Side-chain replacements in a minibinder against a Bacillota 3'-5' exonuclease

The target is a 3'-5' exonuclease from Bacillota, possibly a single domain of it: MKCRICGSPIDNTNLNRCVRFPICPGFIDEITLTVHSIKEYVIFDLETTGFNKKEDRIIEIGAIKIKNDRIIDSFSTLCSPIKNGKQMYISAKITELTGIKNADLINRIPENEAVKNFMNWLGESKISVAHNGLKFDIPFLKEACKRSNVEFKFTHILDTMLLSKALNYVNNGNIPNNKQETLARYFGIKYGAHRAINDCEALYQIFRMIKDDAVNINFSLKKI

The starting binder has 63 residues: QLNVPMSPEVQKFLDELMAGMSEEKQEEFEEYINEFVQIRFPGMEVDDEELQAVFENWKDEQQ

The target site combines nonpolar side chains (Phe51, Leu97, Phe136, Met161), an acidic group (Asp45, Glu47, Asp137), two asparagines (Asn52, Asn132) and many lysines. The binder meets it with helix 2, helix 3 and the loop between them. All structures and effects on binding here come from computation, not experiment. Each design is built on, and compared with, the current lead, which at first is the starting binder.

1. Q38L/E50D changes binder Gln38 in helix 2, which rests against target Lys179, and binder Glu50 in helix 3, which contacts target Phe51 and forms a salt bridge with Lys93. The pair probably leaves predicted binding about as tight. Leu38 only grazes Lys179, while Asp50 keeps both partners, which may explain the tolerance. Neither is kept.

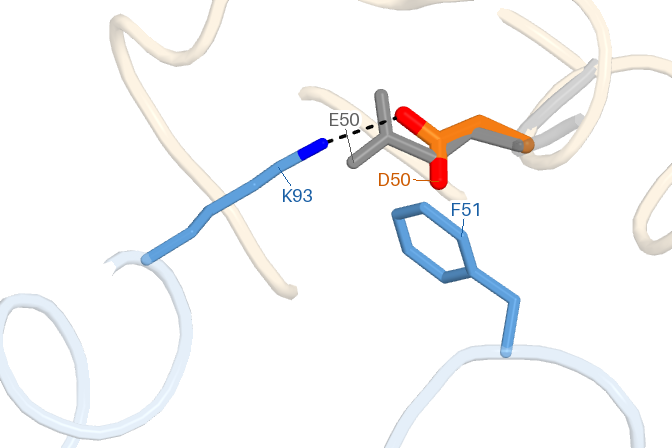
E50D beside target Phe51 and Lys93, with the old side chain gray, the new one orange and target residues blue. Each close-up shows one of several predicted models, with close polar atoms joined by dashes; the discussion ignores those that don't recur across predictions.

2. E35F/N57E alters both helices. Binder Glu35 pairs with target Lys135 and Lys165 and touches Met161, while binder Asn57 hydrogen-bonds to the target backbone at Phe51 and Lys53. The predicted call is reduced binding, so the lead stands. The binder cannot be placed reliably, leaving the new contacts unknown. Losing either a negative charge or an amide hydrogen-bond donor could be responsible.

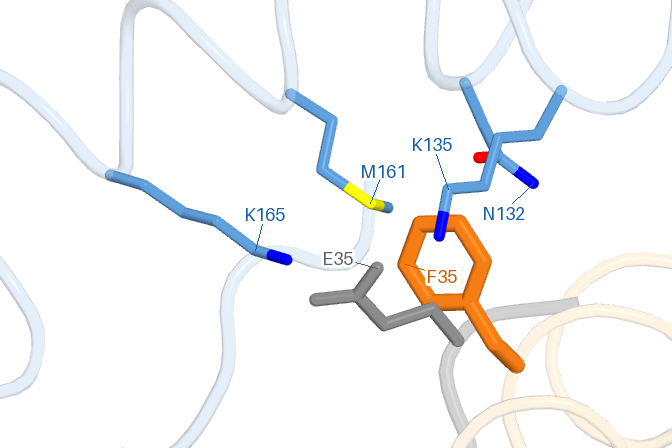
E35F with target Asn132, Lys135, Met161 and Lys165.

3. M44L replaces a binder loop methionine lying against target Lys93 and Leu97. According to the structural model, binding is essentially unaffected. Leucine reaches the same partners, suggesting that another nonpolar side chain can do this job. The lead keeps Met44.

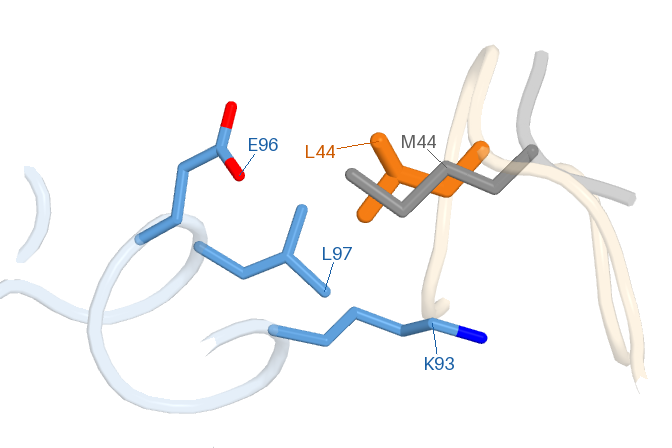
M44L with target Lys93, Glu96 and Leu97.

4. V54L/E61D lies in helix 3, where binder Val54 contacts target Phe51 and binder Glu61 brushes target Lys53, Lys135 and Pro139. The computed verdict is a gain, and this design becomes the current lead. Leu54 stays on Phe51, Asp61 has no lasting partner, and binder Phe41 picks up target Phe136. The larger leucine may fit Phe51 better, but neither replacement is tested alone.

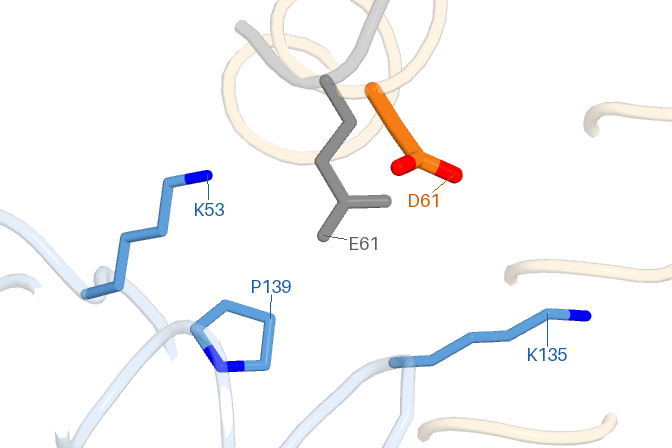
E61D with target Lys53, Lys135 and Pro139.

5. I39L/P42E changes binder Ile39 in helix 2, seated against target Asn132 and Met161, and binder Pro42 in the loop, which skims target Leu97 and Lys179. Given this pair, the model expects diminished binding, and the lead stands. Leu39 keeps its predecessor's partners and adds Lys179. Glu42 forms a salt bridge with that lysine but sits near target Glu181. Charge repulsion, or the loss of proline's rigidity, may outweigh the new bridge.

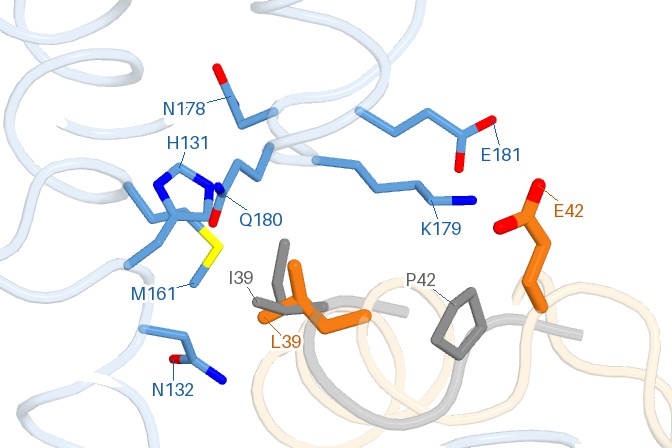
I39L/P42E with target residues including Asn132, Met161, Lys179 and Glu181.

6. E35D/I39N shortens the binder acid that pairs with target Lys135 and Lys165, and puts an amide where isoleucine meets target Asn132 and Met161. Introduced together, they improve predicted binding, and both are carried forward. Asp35 keeps Lys165 and Met161 but releases Lys135. Asn39 touches Met161 and hydrogen-bonds to the backbone of target Gln180. A polar residue may suit position 39, although the credit cannot be divided.

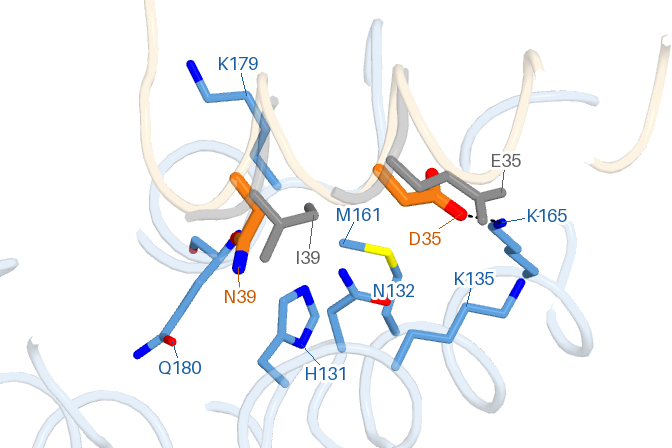
E35D/I39N with target residues including Asn132, Lys135, Met161, Lys165 and Gln180.

7. F36Q removes a helix 2 aromatic ring that lies against target Phe51 and Phe136. The modelled binder probably holds the target more tightly, and Gln36 joins the lead. Glutamine makes only glancing contacts, and binder Asn39 loses its hydrogen bond. However, binder Arg40, Phe41 and Met44 gain contacts with target Phe51, Lys93 and Glu96, respectively. Removing the ring may let these neighbours settle against the target.

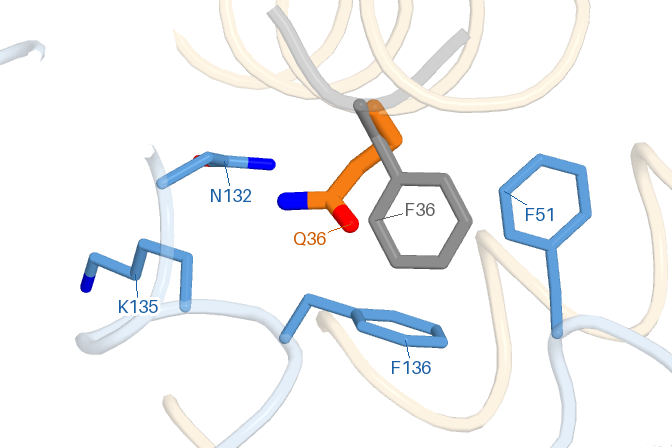
F36Q with target Phe51, Asn132, Lys135 and Phe136.

8. Q36G/N57S removes the lightly engaged side chain of binder Gln36 and shortens binder Asn57, which bonds to the target backbone and leans on target Lys53. The prediction is reduced binding, so neither is kept. Ser57 preserves the backbone hydrogen bonds but loses the packing against Lys53, and Gly36 hardly reaches the target. Lost packing or glycine's poor helix propensity could account for the result.

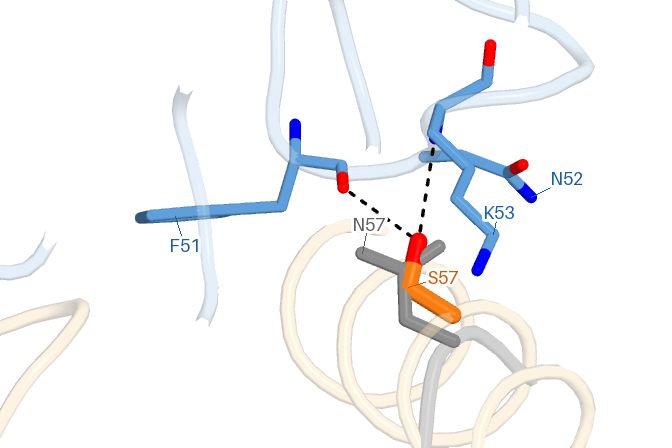
N57S with target Phe51, Asn52 and Lys53.

9. E50F puts an aromatic ring in place of the helix 3 glutamate that contacts target Phe51 and pairs with Lys93. According to the model, binding decreases sharply, and the lead stands. Phe50 still touches Phe51, but the salt bridge disappears. Binder Phe41 also loses target Lys93, and binder Met44 loses target Glu96 and Leu97. The rigid ring may disturb how the loop sits.

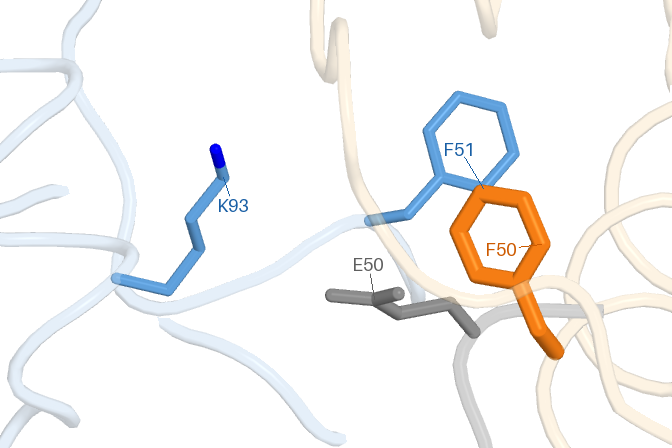
E50F with target Phe51 and Lys93.

10. Q36L/E56P changes binder Gln36, in faint contact around target Phe51 and Phe136, and binder Glu56, which hydrogen-bonds to target Asn52. The computed verdict is a large loss, and both are dropped. No dependable bound arrangement emerges. Proline lacks a backbone amide hydrogen and may disrupt helix 3, besides removing the bonding side chain, but leucine could also contribute.

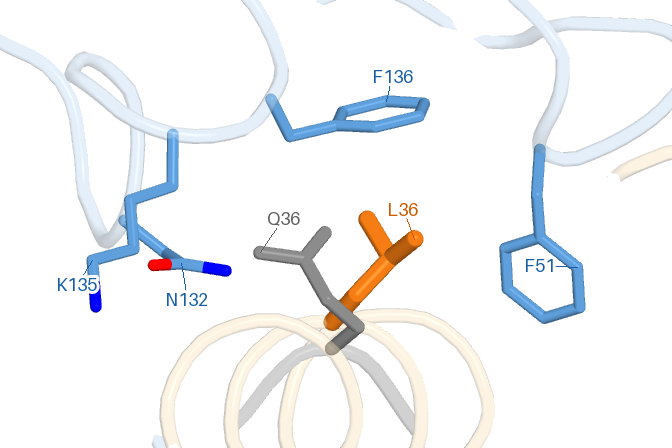
Q36L with target Phe51, Asn132, Lys135 and Phe136.

11. E50K reverses the charge of binder Glu50, the partner of target Lys93 and neighbour of Phe51. Here the model expects roughly unaltered binding, and the lead keeps glutamate. Lys50 retains the Phe51 contact without the salt bridge, so losing that bridge seems insufficient to explain E50F. Glutamate, aspartate and lysine are all tolerated, suggesting that polarity matters more here than the sign of the charge.

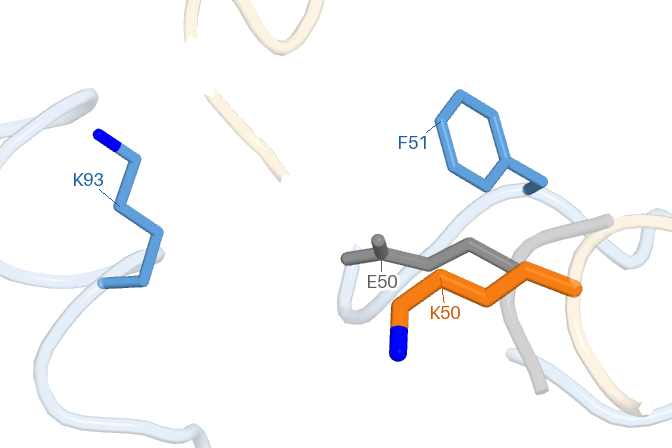
E50K with target Phe51 and Lys93.

12. E56Y/D61N replaces two helix 3 acids. Binder Glu56 hydrogen-bonds to target Asn52, and in the current lead binder Asp61 pairs with target Lys53. Together the replacements greatly impair predicted binding and are not kept. Tyr56 finds no stable partner, Asn61 makes only marginal contact, and binder Asp60 loses its bridge to target Lys54. This lysine-rich stretch of the target seems to favor acidic partners.

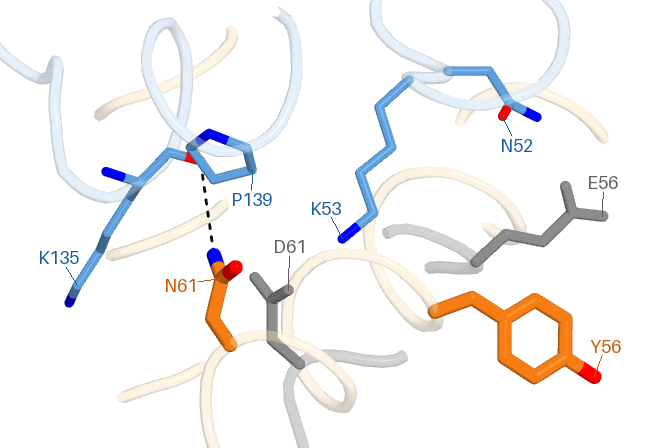
E56Y/D61N with target Asn52, Lys53, Lys135 and Pro139.

13. V37Y enlarges a helix 2 valine that scarcely reaches target Phe51. Predicted binding probably stays about as tight, and the lead is unchanged. Tyr37 lies against Phe51 and hydrogen-bonds to target Lys93. Meanwhile, binder Arg40 trades its links to target Leu46 and Glu47 for backbone bonds at target Thr48 and Gly50. The gains and losses may cancel.

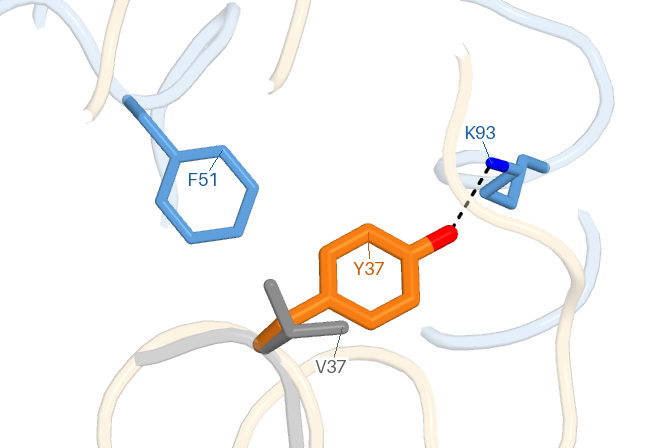
V37Y with target Phe51 and Lys93.

14. R40K/M44W changes helix 2 and the loop. Binder Arg40 bonds to the target's Leu46 backbone, pairs with Glu47 and contacts Phe51 and Phe136, while binder Met44 touches target Lys93, Glu96 and Leu97. The predicted call is little change, so neither is adopted. Lys40 keeps Leu46 and Phe136 but pairs with target Asp45 and Asp137. Trp44 covers target Lys93, Ile94 and Leu97. The acidic group appears to accept either positive side chain.

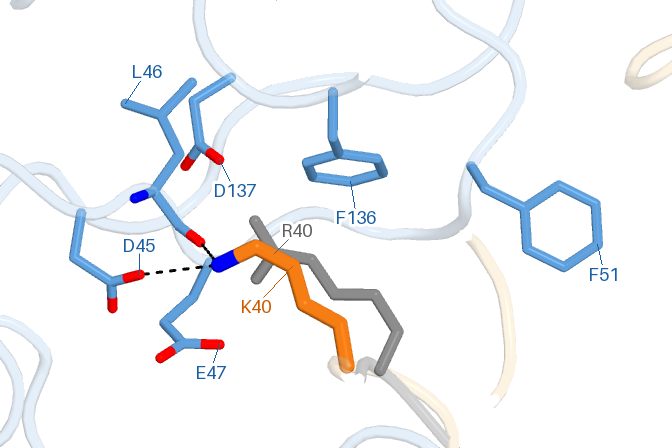
R40K with target Asp45, Leu46, Glu47, Phe51, Phe136 and Asp137.

15. N39S/F41Y changes binder Asn39, now only loosely touching target Asn132 and nearby residues, and binder Phe41, which rests on target Phe51, Lys93, Ile94 and Leu97. According to the model, binding increases, and this design becomes the lead. Ser39 sits against Asn132 and hydrogen-bonds to it, while Tyr41 keeps all those ring contacts except Ile94. The new hydrogen bond is a plausible cause, though tyrosine may share the credit.

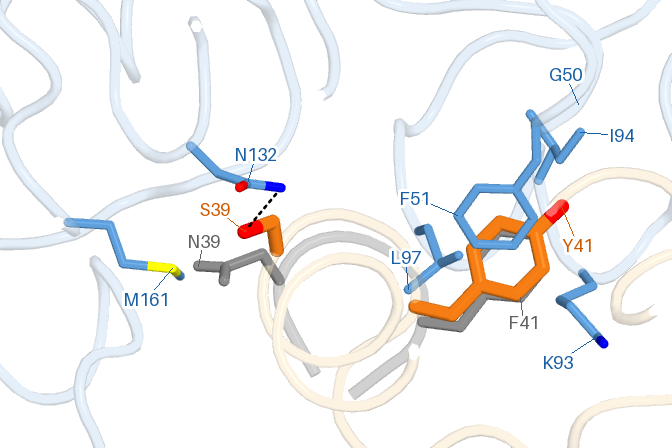
N39S/F41Y with target residues including Phe51, Lys93, Ile94, Leu97 and Asn132.

16. S39D places a charge where binder Ser39 hydrogen-bonds to target Asn132. The computed verdict is neutral, and serine stays. Asp39 still touches Asn132 but loses the bond and approaches the like charge of target Asp137. These contacts do not explain the lack of a penalty, and they caution against crediting the serine's bond too heavily.

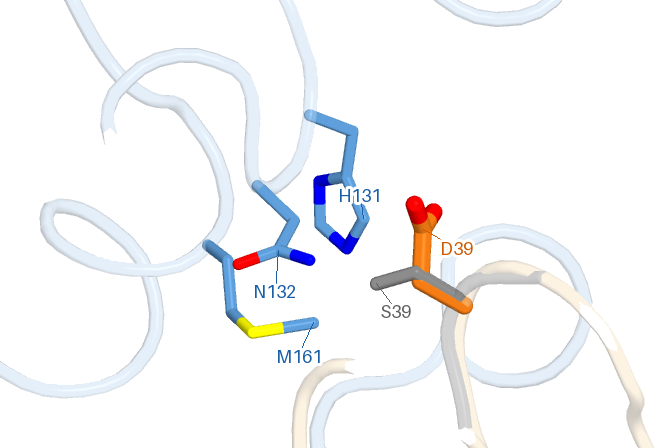
S39D with target His131, Asn132 and Met161.

The best design overall is design 15, which carries E35D/F36Q/I39S/F41Y/V54L/E61D relative to the start. It is predicted to bind far better than the starting binder, and its interface is modelled with confidence.

Its sequence is: QLNVPMSPEVQKFLDELMAGMSEEKQEEFEEYINDQVQSRYPGMEVDDEELQALFENWKDDQQ

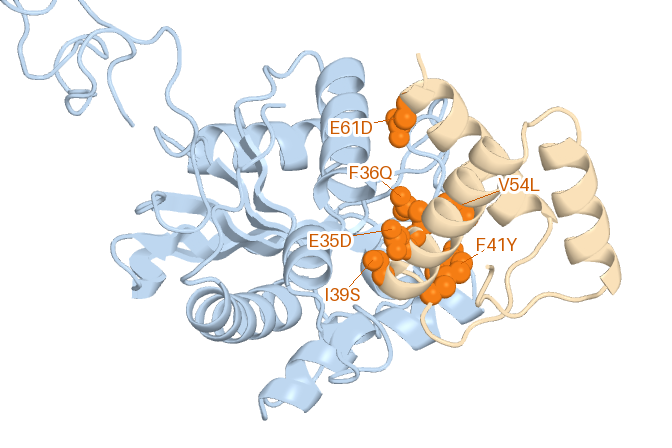
The final complex, with the target pale blue, the binder pale orange and side chains that differ from the start as orange spheres.

The predictions favor a binder that surrounds target Phe51 and Leu97 with nonpolar surface, supplied by an aromatic ring at binder position 41, Pro42, a hydrophobic residue at 44, Ala53 and Leu54. A positive side chain at binder position 40 serves the target's acidic group. Elsewhere on helix 2, they favor polar residues: acids at 31 and 35 facing target Lys165, glutamine over phenylalanine at 36, and a small polar side chain at 39 beside target Asn132.

On helix 3, they favor Asn57 against the target backbone, acids at 56, 60 and 61 facing target Asn52, Lys53 and Lys54, and a charged residue of either sign at binder position 50. The clearest thing to avoid is phenylalanine at that position. Paired replacements also argue, less directly, against glycine or proline within the binder's helices, an acid at 42 near target Glu181, and aromatic rings in place of the acids at 35 and 56.